# Side-chain replacements in a minibinder for a MazG-related protein

The target was a MazG-related protein.

Target sequence: MHHLAVQWIVGLLRDRNIPFLICGGLAAKGYGSERDLNDIDLFVPGECFWSVVEAGQKFVSKAAAHRREEGWDLTYVQFKYEGVKVEVGSSDGPRIFDANRQTWVPLSIDFSRYATVSLLGIELPLMLKEDLVHYKTALSRPVDIEDVCAIRESE

Starting binder sequence: RRPKISPSLIPVFEAALKARAKPRGYELKLFYKDDPENAFLQVGLRDEGGKAYFFDITGRYEADTEEEVREAAREFMEAQLEAIRERQ

Co-folded model of the target and the binder:
């Protein structure tokens, strides 16, 4: 139940006054993507990440760690709530593998750059469309290309 | 994979890690879960500037005695502090 998982993580963050940005598939749906939603993906400020891991400890399904996988080089934790995976990334030094340049590039997360969109009955701060399209275009995984195409068709 | 440190020694492991982290200017927290469907051992380190580093060490260290736990803590701190410096 995606709405239950989103309510849970958003409640955790808002109760603690932790800013966040929705990204990934949920953000793409907010801009017109129609593919089925899998995980809930978001970023929090690096200085808040420790507190998020602590607050969600009961629901951690993949340990918080620095990882380099699937074109991402970042610190993140995975929670599982009501059968839904919620992945929270730290804004401290994430990098992505740019498929066109064939190199790792820094990804700057700016919590002041967002659009407020109602999704799943909740007002959510989505990563700004241009920022979302930018990183998905760089990663160029099949689902990223699908999201970018759908977003552009919705304009 | 699963933690290989005896469950009763997890508090001793955390204490040994903290004892090595504090003189180097790091706050340390150990996160531990040993459920049938989900098990992990995770270390968080936070420096004086508030920058945090997380390590998934599930299954990396095996220990059934306090001496082995103290050695695992020593090995972790040496290896991971070196890795942190290389990332800076």
């Amino acid at each position: 139940m995606h709405h239950l998982a989103v309510q849970w993580i958003v409640g955790l963050l808002r109760d603690r006054n932790i800013p966040f940005l929705i990204c990934g598939g949920l953000a793409a749906k907010g801009y017109g993507s129609e593919r089925d939603l899998n995980d809930i993906d978001l970023f929090v400020p690096g200085e808040c990440f420790w507190s998020v891991v602590e607050a969600g400890q009961k629901f951690v399904s993949k340990a918080a760690a620095h990882r380099r996988e699937e074109g991402w080089d970042l610190t993140y934790v995975q929670f599982k709530y009501e059968g839904v995976k919620v992945e929270v990334g730290s804004s401290d030094g994430p990098r992505i593998f740019d498929a066109n340049r064939q190199t790792w590039v820094p990804l700057s997360i700016d919590f002041s750059r967002y659009a407020t969109v109602s999704l799943l009955g909740i007002e959510l701060p989505l990563m700004l469309k241009e920022d979302l399209v930018h990183y998905k275009t760089a990663l160029s995984r099949p689902v990223d290309i699908e999201d970018v195409c759908a977003i552009r068709e919705s304009e | 994979r699963r933690p290989k440190i005896s469950p009763s020694l997890i508090p001793v492991f955390e204490a040994a890690l903290k004892a090595r982290a504090k003189p180097r200017g790091y706050e340390l927290k150990l996160f531990y879960k040993d459920d049938p469907e989900n098990a992990f051992l995770q270390v968080g380190l936070r420096d004086e500037g508030g920058k945090a580093y997380f390590f998934d060490i599930t299954g990396r260290y095996e220990a059934d005695t306090e001496e082995e736990v103290r050695e695992a803590a020593r090995e972790f701190m040496e290896a991971q502090l070196e890795a942190i410096r290389e990332r800076q």

Every structure and binding outcome described here was computed rather than measured.

## The binder's third strand and its surroundings

The first mutant combined N38D, F54R and F55N in the starting design, which served as the current lead. Binder Asn38, in a loop, hydrogen-bonded to the backbone of target Val60 and touched Ser61. In strand 3, binder Phe54 lay against target Phe49, Trp50, Val53, Ala64 and Thr75 and paired its backbone with His66, while binder Phe55 only grazed Ala64 and Ala65. The prediction for this mutant: probably a far worse binder. No reliable complex was obtained, and the replacements were dropped. A charged arginine may have suited the largely nonpolar site of Phe54 poorly, although its effect was not isolated.

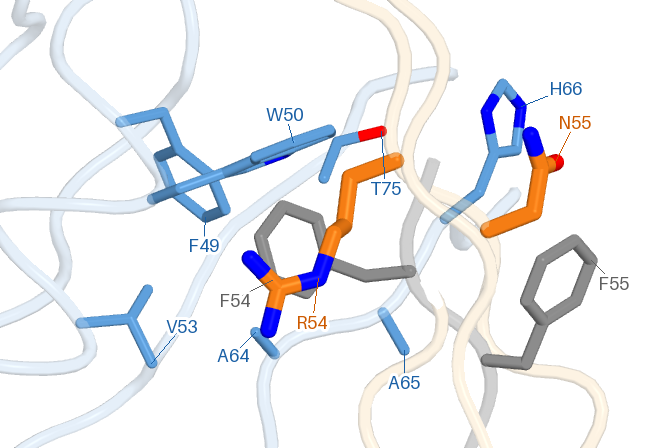
F54R and F55N near target Phe49, Trp50, Val53 and His66, with old side chains in gray, new ones in orange and target residues in blue. Dashes in these pictures mark polar contacts in a single prediction; only those that persist from model to model count as bonds in the text.

The next mutant carried F31M, R46Y and F54Y. Binder Phe31, in strand 1, contacted target Val53, Glu54 and Gln57, and binder Arg46, in strand 2, rested on target Trp50 near the site occupied by Phe54. The variant was expected to bind far less tightly than the current lead and was not kept. Its placement on the target was uncertain. Tyrosine adds only a hydroxyl to phenylalanine, but that group can be costly to bury without a partner. Either of the other replacements could also have been responsible.

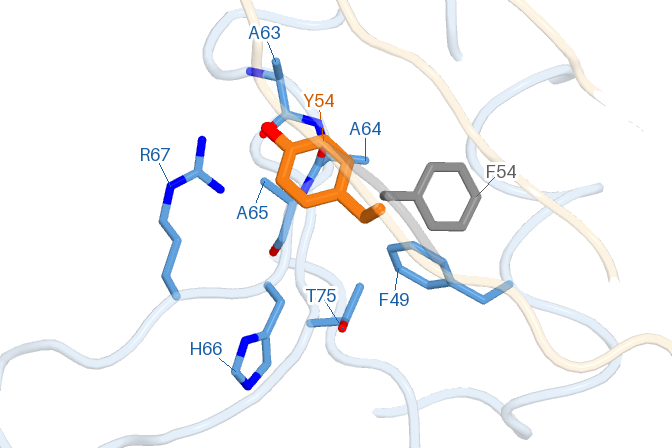
F54Y, overlaid on the current lead's pose, with target Phe49, Ala64, His66 and Thr75.

K33F was then combined with N38D and F54I. Binder Lys33, in strand 1, hydrogen-bonded to the backbone of target Lys58 and Val60, close to where Asn38 bound, and Phe54 filled the site beside target Phe49 and Trp50. Introduced into the current lead, the set produced a large predicted loss in binding and was discarded. The model gave no dependable binding geometry. A phenylalanine side chain cannot donate lysine's hydrogen bonds, and isoleucine lacks the reach of an aromatic ring, so both may have contributed.

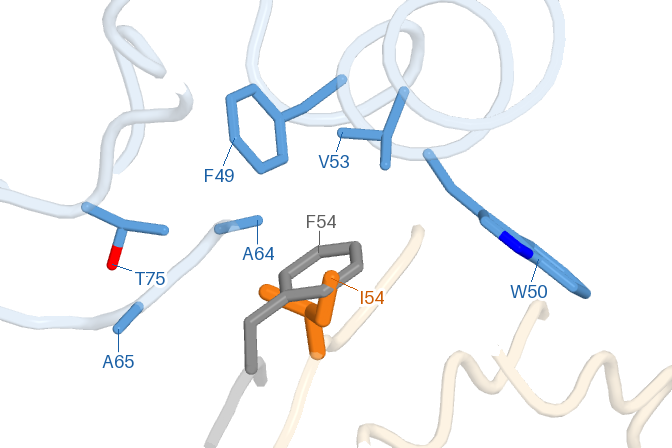
F54I beside target Phe49, Trp50, Val53 and Ala64.

## The first strand and nearby positions

K29I and F40H were tested together. Binder Lys29, in strand 1, lay along target Trp50 and formed a salt bridge with Glu54, while binder Phe40, in strand 2, covered target Val60 and Ala63. Computed for this pair: much weaker binding, with no trustworthy complex. The current lead was retained. Isoleucine could not have kept the salt bridge, and the smaller, more polar histidine may have covered the nonpolar patch less well.

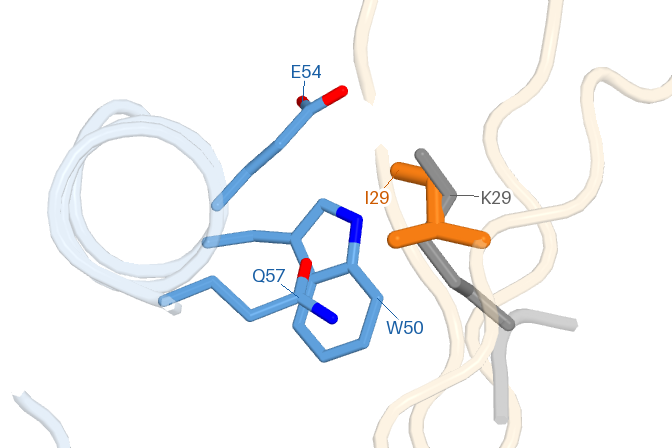
K29I with target Trp50, Glu54 and Gln57.

Another mutant paired K33Y with R87Y. Binder Lys33 bonded to the target backbone at Lys58 and Val60, and binder Arg87, in helix 2, leaned on target His66. Versus the current lead, the mutant was predicted to bind far worse, and it was set aside. It could not be positioned with confidence. Both replacements exchanged a flexible, positive side chain for a stiffer, neutral one, but their effects could not be separated.

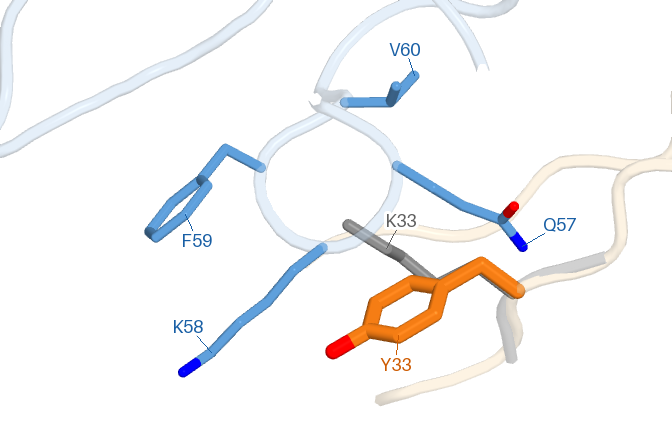
K33Y, overlaid on the current lead's pose, with target Gln57, Lys58, Phe59 and Val60.

K29N and K33E replaced both the binder lysine that paired with target Glu54 and the one that bonded to the backbone of target Lys58 and Val60. The modelled verdict: probably a far worse binder. No convincing complex emerged, and neither replacement was kept. Asparagine is short and uncharged, and glutamate cannot ordinarily donate hydrogen bonds to backbone carbonyls, so the polar links of both lysines were probably forfeited.

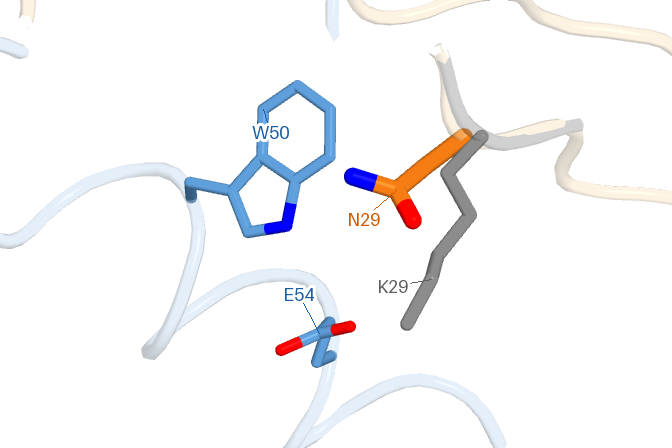
K29N, overlaid on the current lead's pose, with target Trp50 and Glu54.

F31S was next combined with N38D. Binder Phe31 lay across Val53, Glu54 and Gln57 of a target helix, and binder Asn38 contacted target Val60 and Ser61. This variant was expected to bind far more tightly, and it became the current lead. Ser31 touched and hydrogen-bonded to target Gln57. Asp38 gave up the bond to Val60, stayed against Ser61 and formed a salt bridge with target Lys80, while binder Phe54 lost contact with target Thr75. The new charge pair was a plausible source of the gain, although Ser31 may have shared in it. The earlier mutants containing N38D had both also lost Phe54, which may have masked any benefit.

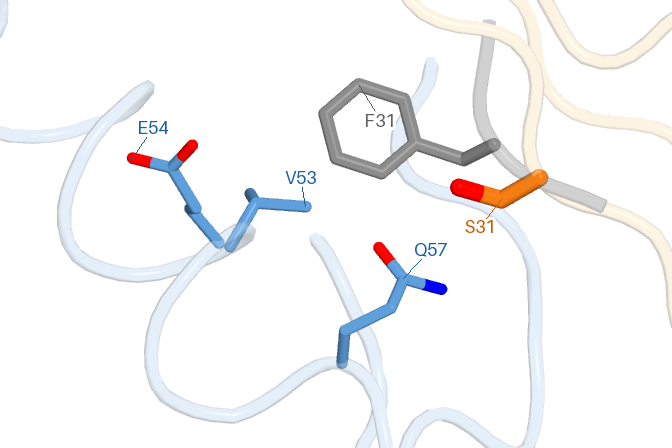
F31S beside target Val53, Glu54 and Gln57.

## The face of the binder's sheet

K51I and F54I both altered strand 3. Binder Lys51 formed a salt bridge with target Asp92, and binder Phe54 contacted target Phe49, Trp50, Val53 and Ala64. Introduced into the current lead, the pair caused a large computed loss in binding and was not carried forward. The binding arrangement was unresolved. Removing the charge pair and shortening the side chain at position 54 were both credible causes.

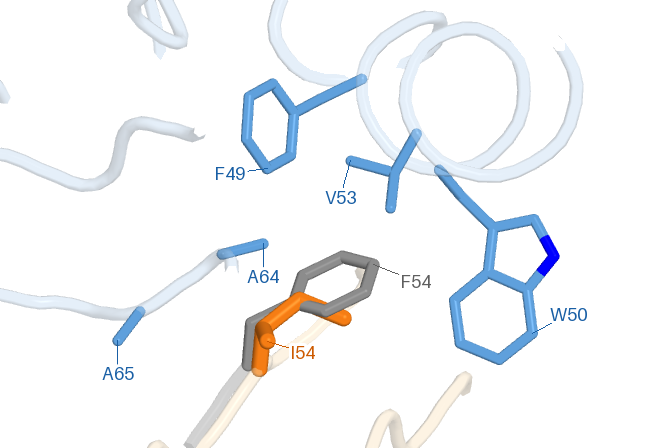
F54I, overlaid on the current lead's pose, with target Phe49, Trp50, Val53 and Ala64.

The following mutant contained R20L and Q42S. Binder Arg20, in helix 1, had no consistent target contact. Binder Gln42, in strand 2, touched target Ala63 and Ala64 and hydrogen-bonded to the Ala64 backbone. Computed for these replacements: essentially unaltered binding, so the current lead stood. Leu20 likewise made no lasting contact, and Ser42 kept the hydrogen bond without the packing. Elsewhere, binder Phe40 gained target Ser61, and Phe54 exchanged Val53 for Ala65 and Thr75. Binder Ser31 lost its bond to Gln57, and binder Asp56 lost contact with Ala63. These shifts may have balanced out, and a small hydrogen-bonding side chain appeared sufficient at position 42.

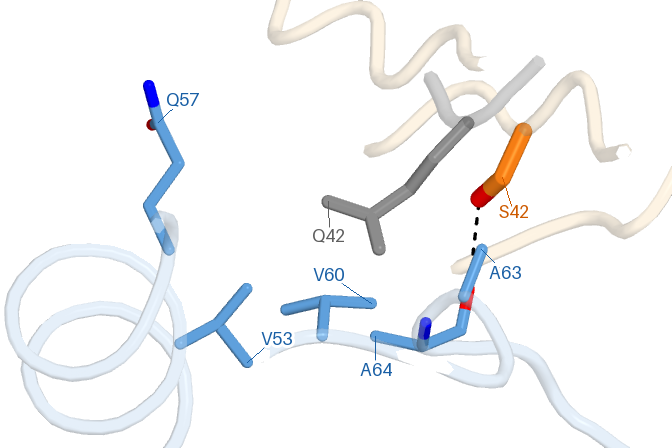
Q42S with target Val53, Gln57, Val60, Ala63 and Ala64.

E27I, K33L and L45W were introduced together. Binder Glu27, in strand 1, rested against target Trp50, which binder Leu45 in strand 2 only brushed, and Lys33 bonded to the backbone of target Val60. Versus the current lead, this mutant was predicted to bind far worse and was dropped. No well-defined complex was found. Leucine could not supply the lysine's hydrogen bond, and the bulky tryptophan may have disturbed the binder's own packing.

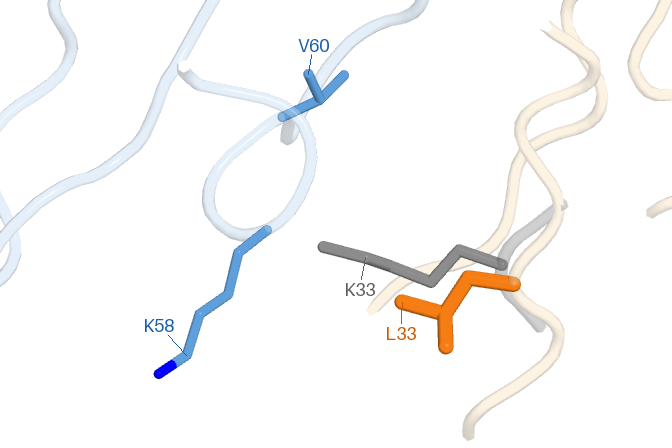
K33L, overlaid on the current lead's pose, with target Lys58 and Val60.

P3L and S31F were then combined with Q42S. Binder Pro3, in a loop, made no persistent target contact, Ser31 hydrogen-bonded to target Gln57, and Gln42 contacted target Ala63 and Ala64. The prediction here: probably a better binder. All three replacements entered the current lead. The restored Phe31 lay against target Trp50, Val53 and Glu54, Ser42 kept the bond to Ala64, and Leu3 stayed clear of the target. The backbone of binder Tyr32 gained a hydrogen bond to Gln57, and Lys33 touched target Lys58 and bonded to its backbone, while Phe54 lost Val53.

Because Q42S had appeared in a neutral mutant, the ring's broader coverage of the target helix was the likeliest explanation, though a role for Leu3 was not excluded. The result also suggested that the earlier gain owed more to Asp38 than to Ser31.

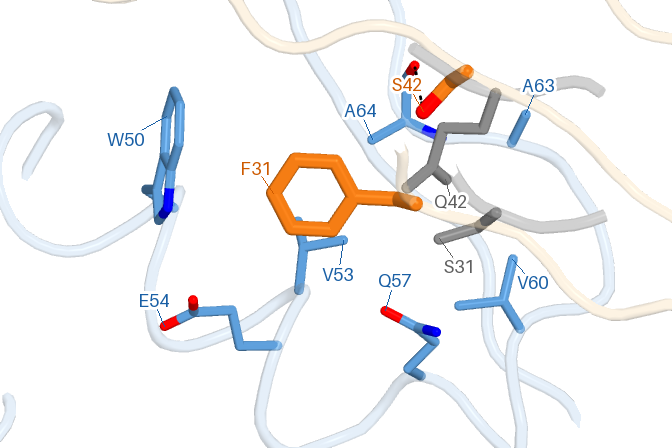
S31F and Q42S with target Trp50, Val53, Glu54, Ala63 and Ala64.

A further mutant carried E27Q, K33Y and F54V. Binder Glu27 now only skimmed target Trp50, and Lys33 bonded to the backbone of target Lys58 and Val60. Binder Phe54 contacted target Phe49, Trp50, Ala64, Ala65 and Thr75 and paired with the His66 backbone. The variant was expected to bind less tightly than the current lead and was not retained. Gln27 remained marginal, and Tyr33 touched Lys58 without either hydrogen bond. Val54 preserved the backbone pairing and the contacts with Ala64, Ala65 and Thr75, but no longer reached Phe49 or Trp50. Binder Tyr32 lost its bond to Gln57, and Asp38 lost Ser61 and Lys80. The decline probably reflected missing aromatic packing together with missing polar links.

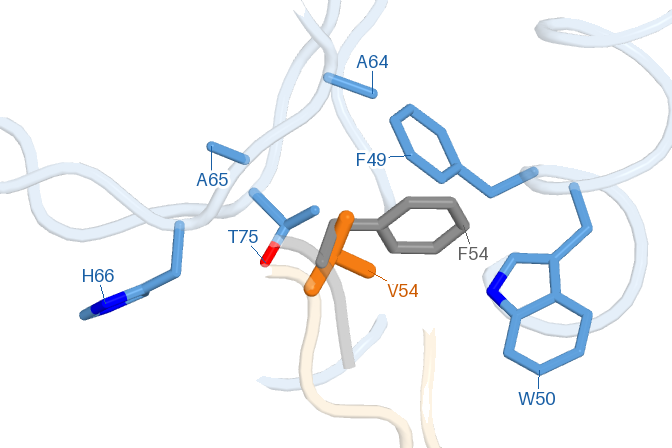
F54V with target Phe49, Trp50, Ala64, His66 and Thr75.

## The second and third strands

F40N was paired with D56S. Binder Phe40 contacted target Gln57, Val60 and Ala63, while binder Asp56, in strand 3, touched Ala63 and formed a salt bridge with target Arg67. Introduced into the current lead, the pair produced a predicted loss in binding and was discarded. Asn40 only grazed the target loop from Val60 to Ala63, and Ser56 made faint contact from Ala63 to Ala65, without the salt bridge. Binder Asp38 again lost Ser61 and Lys80. The smaller side chains seemed to leave this loop poorly held.

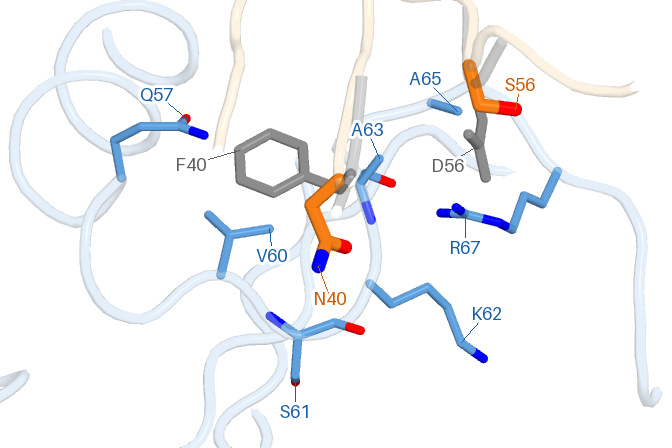
F40N and D56S with target Gln57, Val60, Ala63 and Arg67.

F40Y was tested with Q80A. Binder Phe40 sat against target Gln57, Val60 and Ala63, whereas binder Gln80, in helix 2, had no stable target contact. Computed for this mutant: tighter binding. It became the current lead. Tyr40 still covered Val60 and Ala63 and added a hydrogen bond to the Gln57 backbone, although binder Tyr32 lost its own bond to that residue. The hydroxyl probably helped by finding a partner while the ring preserved the packing. Ala80 did not engage the target, but alanine favors helices and might have helped indirectly.

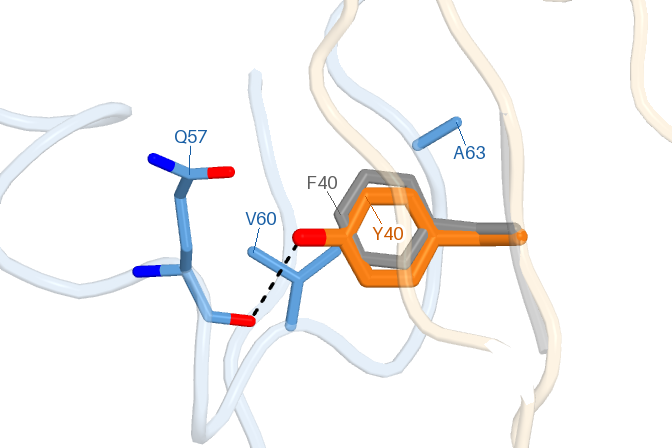
F40Y with target Gln57, Val60 and Ala63.

G44R was combined with F54H and F55H. Binder Gly44, in strand 2, lightly touched target Trp50, Phe54 occupied the site beside target Phe49 and Trp50, and Phe55 grazed target Ala64 and Ala65. Versus the current lead, the mutant was predicted to bind far worse and was not kept. No credible complex was modelled. Arginine may have crowded Trp50, and histidine may have been too small and polar to stand in for Phe54.

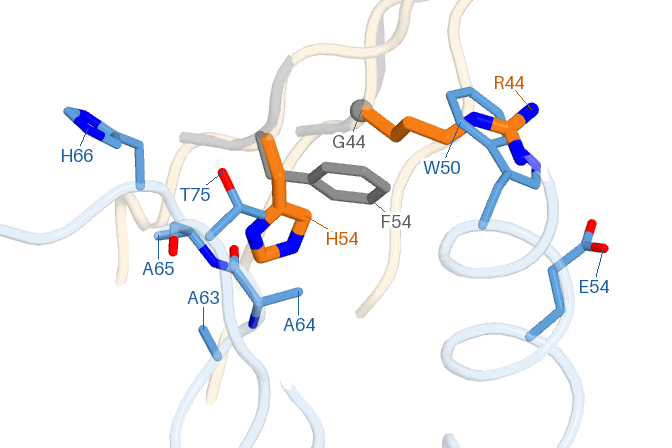
F54H and G44R, overlaid on the current lead's pose, with target Trp50, Glu54, Ala64 and His66.

## The complete interface

The best design overall differed from the start by P3L, N38D, F40Y, Q42S and Q80A, with Phe31 restored. It was predicted to bind far better than the starting design, through a confidently modelled interface.

Final binder sequence: RRLKISPSLIPVFEAALKARAKPRGYELKLFYKDDPEDAYLSVGLRDEGGKAYFFDITGRYEADTEEEVREAAREFMEAALEAIRERQ

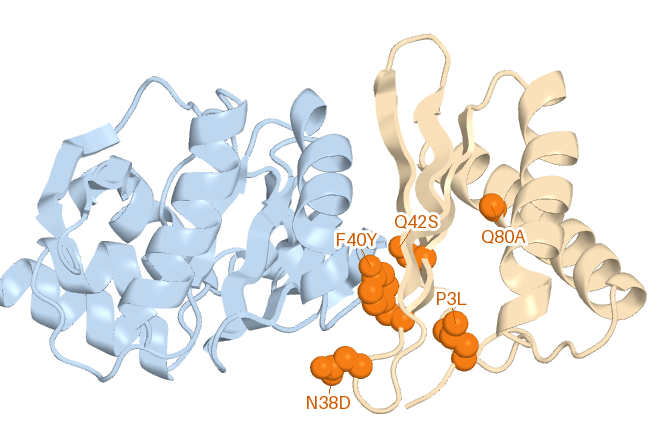
The whole final complex, with the target in pale blue, the binder in pale orange and side chains that differ from the start as orange spheres.

The predictions favored a binder sheet bearing aromatic side chains at three positions. Phe54 met target Phe49 and Trp50 while pairing its backbone with His66, Phe31 covered the target helix from Trp50 to Gln57, and Tyr40 combined packing against Val60 and Ala63 with a bond to the Gln57 backbone. Binder Arg46 and Ala52 added contact with Trp50, Arg87 rested on His66, and serine sufficed at position 42 to bond to the Ala64 backbone.

Around this core, the predictions favored complementary charges: binder Lys29 opposite target Glu54, Asp38 opposite Lys80, Lys51 opposite Asp92 and Asp56 opposite Arg67. Binder position 33 was best served by lysine, a long donor able to reach the backbone of target Lys58 and Val60.

The changes to avoid were replacing binder Phe54 or Lys33, putting a smaller polar residue at position 40, and removing the salt bridges. Every mutant with such a replacement was predicted to bind worse, although each carried other changes too, so these preferences remained inferences.